Refining a minibinder against a cupin barrel protein

The target is a bacterial Cupin 2 conserved barrel domain-containing protein, or possibly one domain of it. Its binding site lies mainly on strands and the N-terminal segment, and mixes nonpolar side chains with lysines and arginines.

Target sequence: MLEIIRIPQGKVFIKQTSAGTSEGLLSLDPGQEISGHNKPIFEELEQLRGESIIRIYEETSVIMEKKLMPGDKYTIPMNKTHTHLNPLDSPSVLMWKFHGNAMDIINLLRINYGQ

Starting binder, 94 residues: MKERVIPLNFLQAAELLDLIYEGANKSPKLKKFFRKEYKKIKGDENEKGKIVFNVEVVRAFIKLLAKEADPEYAKELEKVLERLIEESEKEAKQ

Predicted structure:
Amino acid sequence: MLEIIRIPQGKVFIKQTSAGTSEGLLSLDPGQEISGHNKPIFEELEQLRGESIIRIYEETSVIMEKKLMPGDKYTIPMNKTHTHLNPLDSPSVLMWKFHGNAMDIINLLRINYGQ
Amino acid sequence: MKERVIPLNFLQAAELLDLIYEGANKSPKLKKFFRKEYKKIKGDENEKGKIVFNVEVVRAFIKLLAKEADPEYAKELEKVLERLIEESEKEAKQ
Repeated sequence: MLEIIRIPQGKVFIKQTSAGTSEGLLSLDPGQEISGHNKPIFEELEQLRGESIIRIYEETSVIMEKKLMPGDKYTIPMNKTHTHLNPLDSPSVLMWKFHGNAMDIINLLRINYGQ
Repeated sequence: MKERVIPLNFLQAAELLDLIYEGANKSPKLKKFFRKEYKKIKGDENEKGKIVFNVEVVRAFIKLLAKEADPEYAKELEKVLERLIEESEKEAKQ
């Protein structure tokens, strides 16, 4: 069942969630940046509209930066701190898919920002 | 009219839900309608990965929105609904 959660940086849509997989969209408002998770689960991304800049950190240093254009895909390394940035003046929409149990991450969004 | 549903892809469904959700925040009556009818407004994903919306419930929401809060927004939401219905029907023919 499709769910929308509004956050300060934009919107999170949840298409489905289970103990094995979860998927949805992240819509970032212009110029917004949001921290991703740091859990030991794989996250696949596909840019659908606009652009995203993904930054991977070790401690406080950026060790990798990847720009996603519409149609681009990217897999975030497990256990790495990362951020998502919308560099444009229009909304950025990407699809996310977690491989593994991400229900605690999603439930925190529901608790903190749920309708 | 019999219960009519439209299957939408993920981007289409997100656009429609976002606009409905924003409309619901325009008044307590609309928010109550949204919370009560939420599961009827949108269904579960079908076998082809499409998200199914109940057109009649969405139209009822649009009528309430026009009456209680924001007729110009309701007019724009109706245009979006009709565009998405048309897009869904074209995709079904391909």

The binder's first helix supplies most of the starting interface. Its Phe10, Leu11, Ala14, Leu17 and Tyr21 meet largely nonpolar partners, while its Asp18 and Glu22 form salt bridges. Each variant mutates the incumbent, the best binder so far. All structures and binding effects are predicted by computation, not measured.

Variant 1. Computationally, the binder carrying p.Glu22Gln and p.Phe34His binds less favorably than the incumbent. Binder Glu22, in helix 1, forms a salt bridge with target Arg6 that neutral glutamine cannot reproduce. Binder Phe34, in helix 2, has no consistent target partner but may support the fold. The variant cannot be placed reliably on the target, and either mutation could be responsible.

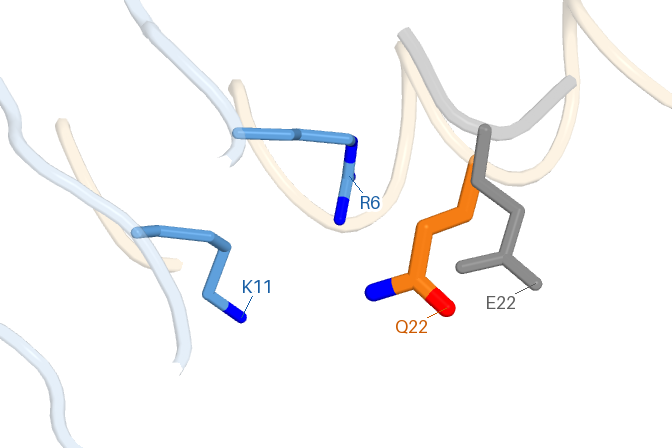
The p.Glu22Gln site, with the old side chain gray, the new one orange, and target Arg6 and Lys11 blue. In every panel, a dashed line is a polar contact in that particular model; only those that persist from model to model count as bonds in the text.

Variant 2. If p.Phe10Leu and p.Lys42Arg are engineered into the binder, the target is predicted to find it a tighter partner. In helix 1, the smaller leucine retains target Lys15, Gly24 and Leu25 but gives up Leu2 and Phe13. The loop arginine only grazes target Met1 and Leu2, against which lysine rested. These reduced contacts do not explain the gain, and neither mutation can be credited alone. Both are carried forward.

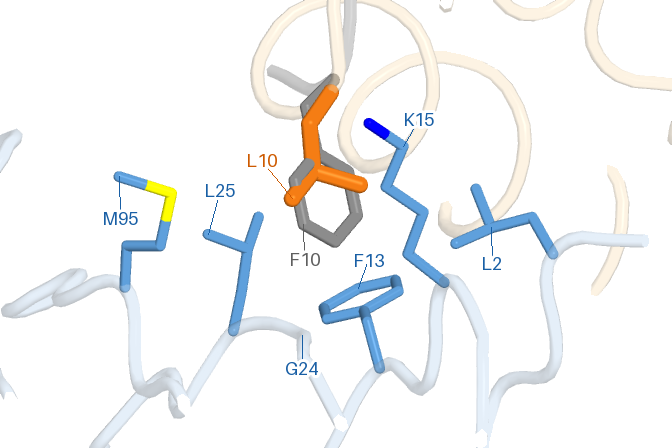
The p.Phe10Leu site with target Leu2, Phe13, Lys15, Gly24, Leu25 and Met95.

Variant 3. In silico, the p.Leu11Phe variant's affinity declines relative to the incumbent. The new ring on helix 1 keeps leucine's contacts with target Leu48 and Val93 and adds Arg49, while binder Asp18 loses its salt bridge to target Arg6. The extra bulk may shift how the helix sits.

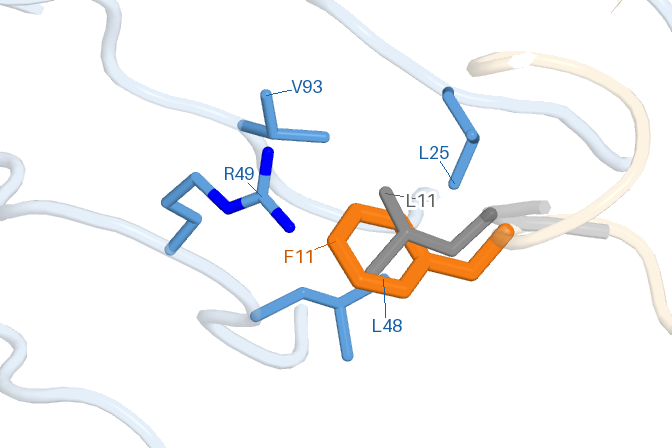
The p.Leu11Phe site with target Leu25, Leu48, Arg49 and Val93.

Variant 4. Computationally, the binder carrying p.Ala60Lys binds comparably to the incumbent. Neither side chain at this helix 3 position engages the target consistently, which probably explains why the added charge matters little. The mutation is not retained.

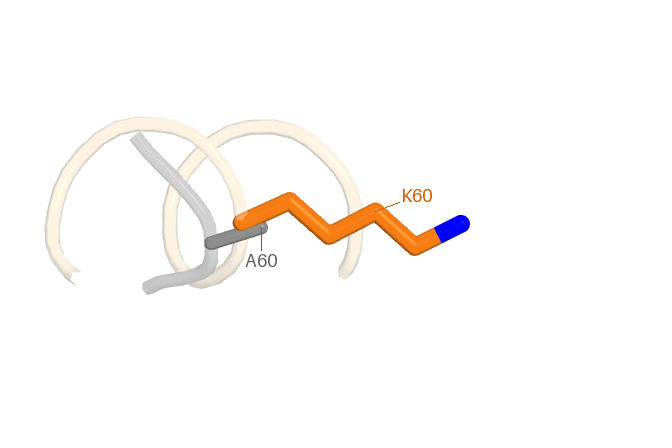
The p.Ala60Lys site, with no target residue near enough to draw.

Variant 5. With p.Ala14Leu and p.Asp18Thr engineered into helix 1, the binder is predicted to be a far looser partner. In the incumbent, both positions lie against target Phe13, and the aspartate forms salt bridges with target Arg6 and Lys11. Crowding, loss of charge or both could be responsible, but no dependable model of the complex emerges.

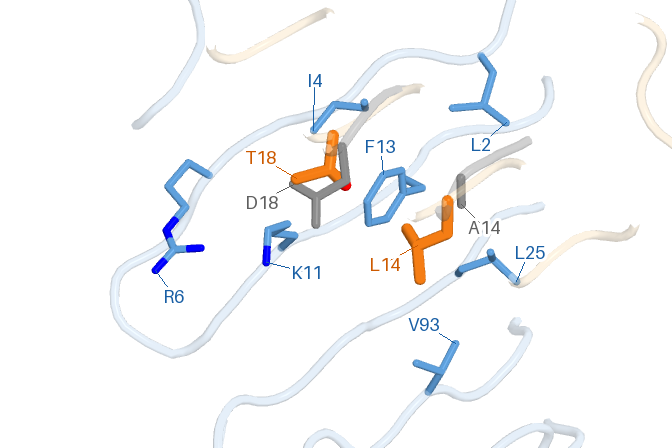
The p.Ala14Leu and p.Asp18Thr sites with target residues including Ile4, Arg6, Lys11 and Phe13.

Variant 6. In silico, the p.Ala13Gly variant's affinity is on par with that of the incumbent, which stays. Alanine and glycine at this helix 1 position both merely brush target Leu2, so the methyl group appears to contribute little.

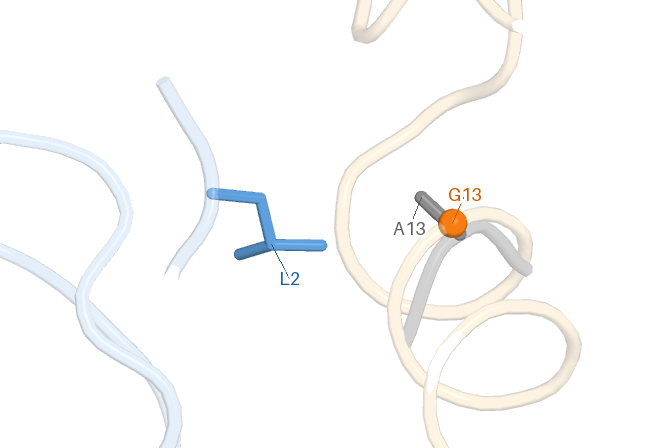
The p.Ala13Gly site beside target Leu2.

Variant 7. Computationally, the binder carrying p.Leu11Gly binds far less favorably than the incumbent. Glycine removes the side chain that covers target Leu48 and Val93, and the binder's placement becomes uncertain. Lost hydrophobic burial is a likely cause, perhaps compounded by a more flexible helix 1.

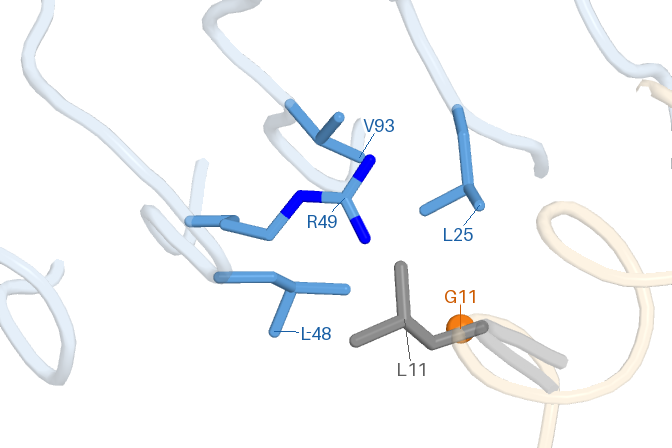
The p.Leu11Gly site with target Leu25, Leu48, Arg49 and Val93.

Variant 8. If p.Leu10Asp is introduced, the target is expected to find the binder a much looser partner. The helix 1 leucine rests against target Lys15, Gly24 and Leu25, whereas aspartate yields no reliable bound arrangement. Burying a carboxylate here probably costs more than the nearby lysine can repay.

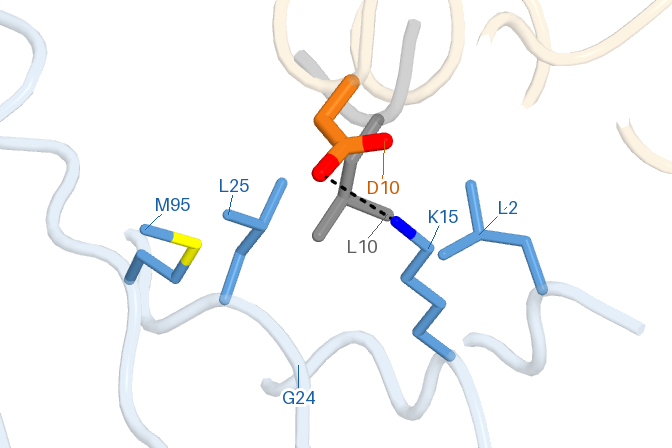
The p.Leu10Asp site with target Leu2, Lys15, Gly24, Leu25 and Met95.

Variant 9. In silico, the p.Ala13Phe variant's affinity falls below the incumbent's. The ring makes fuller contact with target Leu2 than alanine does, but binder Ile51 loses that same partner, and binder Leu10 and Asp18 part from target Gly24 and Ile4, respectively. The new contact seems to come at the expense of existing ones.

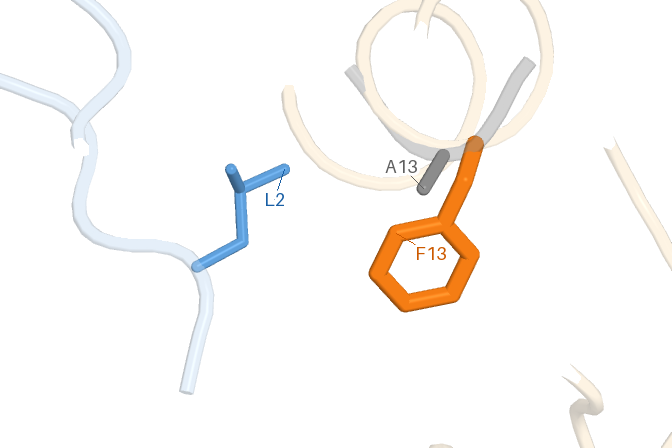
The p.Ala13Phe site beside target Leu2.

Variant 10. Computationally, the binder carrying p.Ala14Val binds less favorably than the incumbent. Valine keeps alanine's contact with target Phe13 and adds Leu2 and Leu25. However, binder Leu10, Leu11 and Asp18 lose target Gly24, Val93 and Ile4, respectively, suggesting that a larger side chain here props helix 1 out of position.

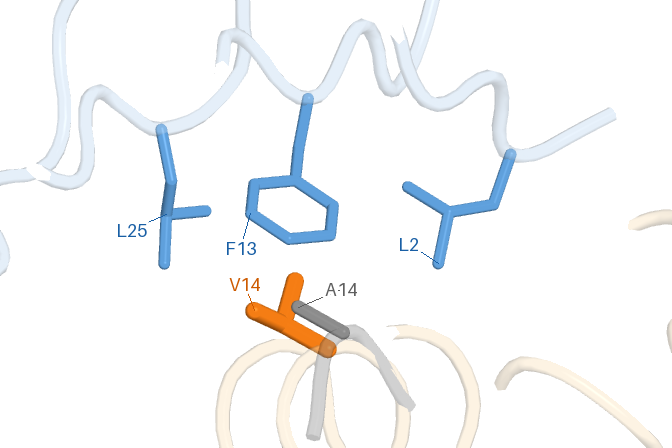
The p.Ala14Val site with target Leu2, Phe13 and Leu25.

Variant 11. If p.Glu45Val is engineered into strand 2, the binder is predicted to become a tighter partner. Valine forfeits glutamate's salt bridge with target Lys15 yet still lies against that residue, now joined by binder Ile51. Binder Leu10 also reaches target Met95, though binder Leu11 leaves target Val93. Valine favors strands and may suit the lysine's hydrocarbon stem. The mutation joins the incumbent.

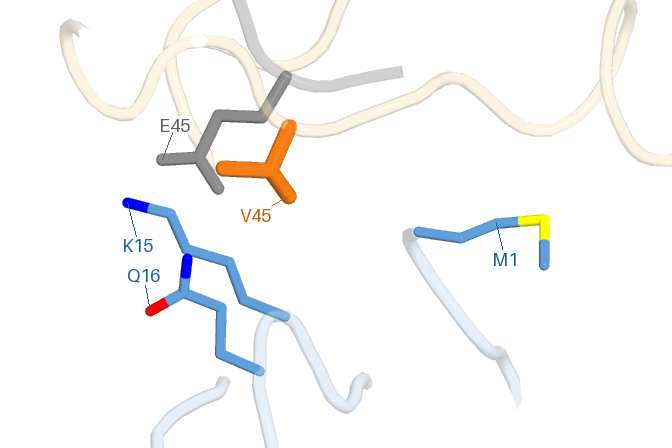
The p.Glu45Val site with target Met1, Lys15 and Gln16.

Variant 12. In silico, the p.Tyr38Lys variant's affinity improves over the incumbent's. The loop tyrosine leans on target Met1, which lysine only skims. Binder Asp18 and Tyr21 also disengage from target Arg6, and binder Arg42 loses a hydrogen bond to the backbone of target Leu2. These losses leave the improvement unexplained. The mutation is carried forward.

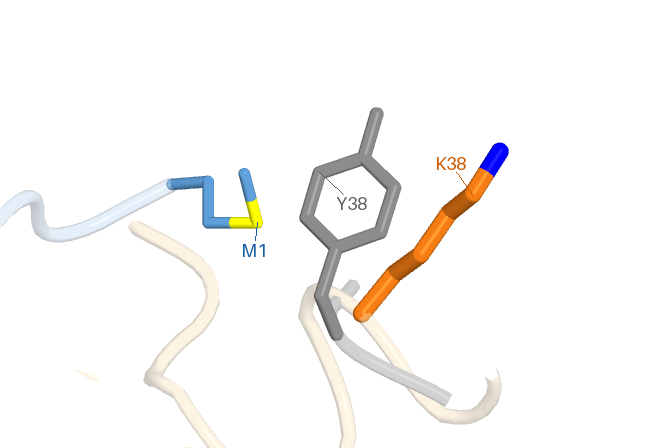
The p.Tyr38Lys site beside target Met1.

Variant 13. Computationally, the binder carrying p.Ala14Tyr binds less well than the incumbent. Tyrosine extends beyond target Phe13 to Ile4 and Leu25, and hydrogen-bonds to target Ser27. Meanwhile, binder Asp18 loses target Phe13, and the backbone hydrogen bond between binder Gly43 and target Leu2 disappears. As with valine, added bulk seems to disturb the surrounding fit.

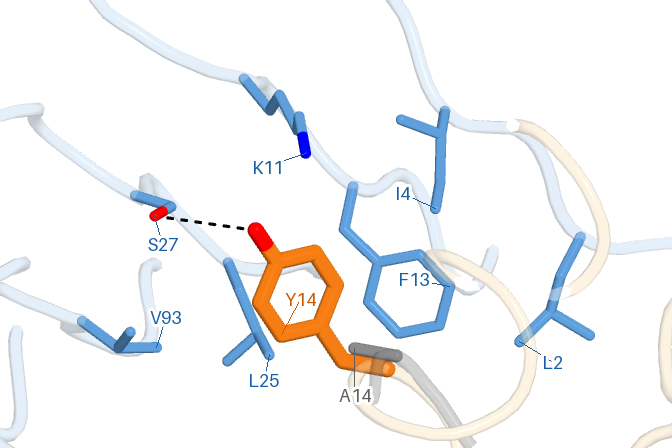
The p.Ala14Tyr site with target residues including Ile4, Phe13, Leu25 and Ser27.

Variant 14. With p.Leu17Met engineered into helix 1, the binder is predicted to be a looser partner. Both side chains contact target Leu2 and Ile4, so the contacts offer no clear explanation. Flexible methionine may simply cost more to hold in place.

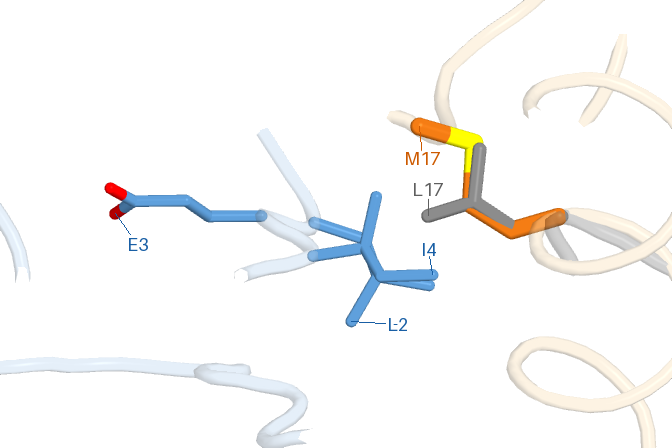
The p.Leu17Met site with target Leu2, Glu3 and Ile4.

Variant 15. In silico, the p.Tyr21Trp variant's affinity roughly matches the incumbent's. The larger ring on helix 1 keeps target Ile4 and reaches Arg6 and Lys11, while binder Glu22 gains a salt bridge to that lysine. The added contacts bring no evident benefit, and tyrosine stays.

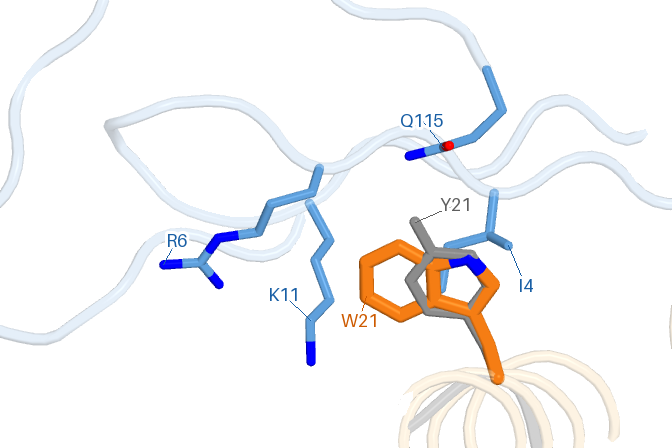
The p.Tyr21Trp site with target Ile4, Arg6, Lys11 and Gln115.

Variant 16. Computationally, the binder carrying p.Asp18Met binds less favorably than the incumbent. Methionine preserves this helix 1 position's contacts with target Lys11 and Phe13 but cannot form aspartate's salt bridge. Binder Glu22 pairs with the lysine instead, apparently without making up the loss.

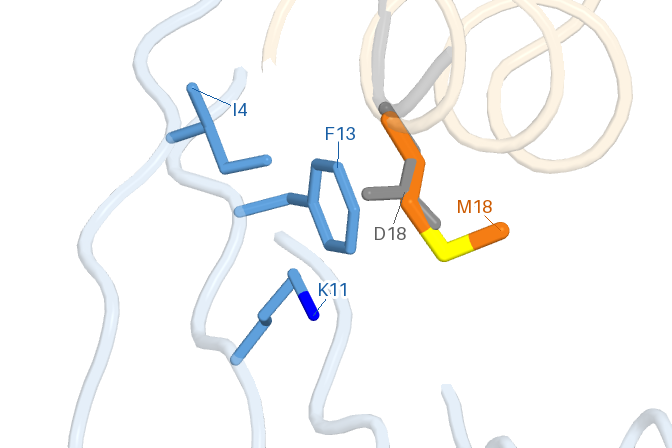
The p.Asp18Met site with target Ile4, Lys11 and Phe13.

The best design is variant 12, which combines p.Phe10Leu, p.Tyr38Lys, p.Lys42Arg and p.Glu45Val. It is predicted to bind far better than the starting design, and its interface is modelled with confidence.

Final sequence: MKERVIPLNLLQAAELLDLIYEGANKSPKLKKFFRKEKKKIRGDVNEKGKIVFNVEVVRAFIKLLAKEADPEYAKELEKVLERLIEESEKEAKQ

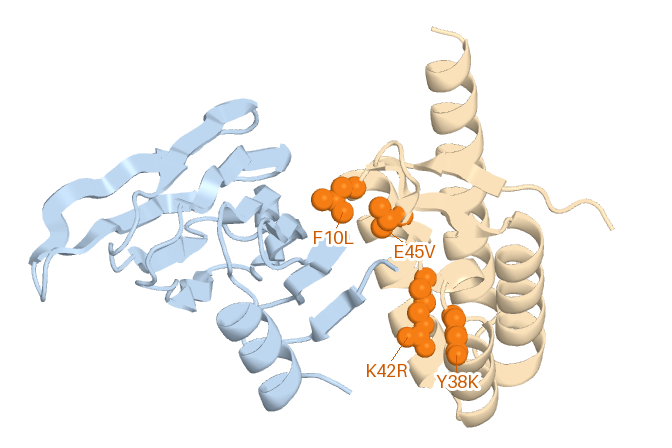
The final complex, with the target pale blue, the binder pale orange, and side chains that differ from the start as orange spheres.

For this target, the predictions favor a binder helix with a closely fitted nonpolar face: Leu10 against target Gly24, Leu25 and Met95, Leu11 against target Leu48, a small Ala14 against target Phe13, and Leu17 against target Leu2 and Ile4. Tyrosine or tryptophan serves at binder position 21. An acidic side chain is favored at binder position 18, opposite target Lys11, and less certainly at 22, opposite target Arg6.

Beyond the helix, the predictions prefer binder Val45 to glutamate beside target Lys15, and Lys38 to tyrosine in the binder's loop. Binder Arg42 is supported only in combination with Leu10. The binder changes to avoid are a negative charge at position 10, glycine or phenylalanine at 11, a bulky ring at 13, enlargement at 14, and methionine at 17 or 18, even where they create new contacts.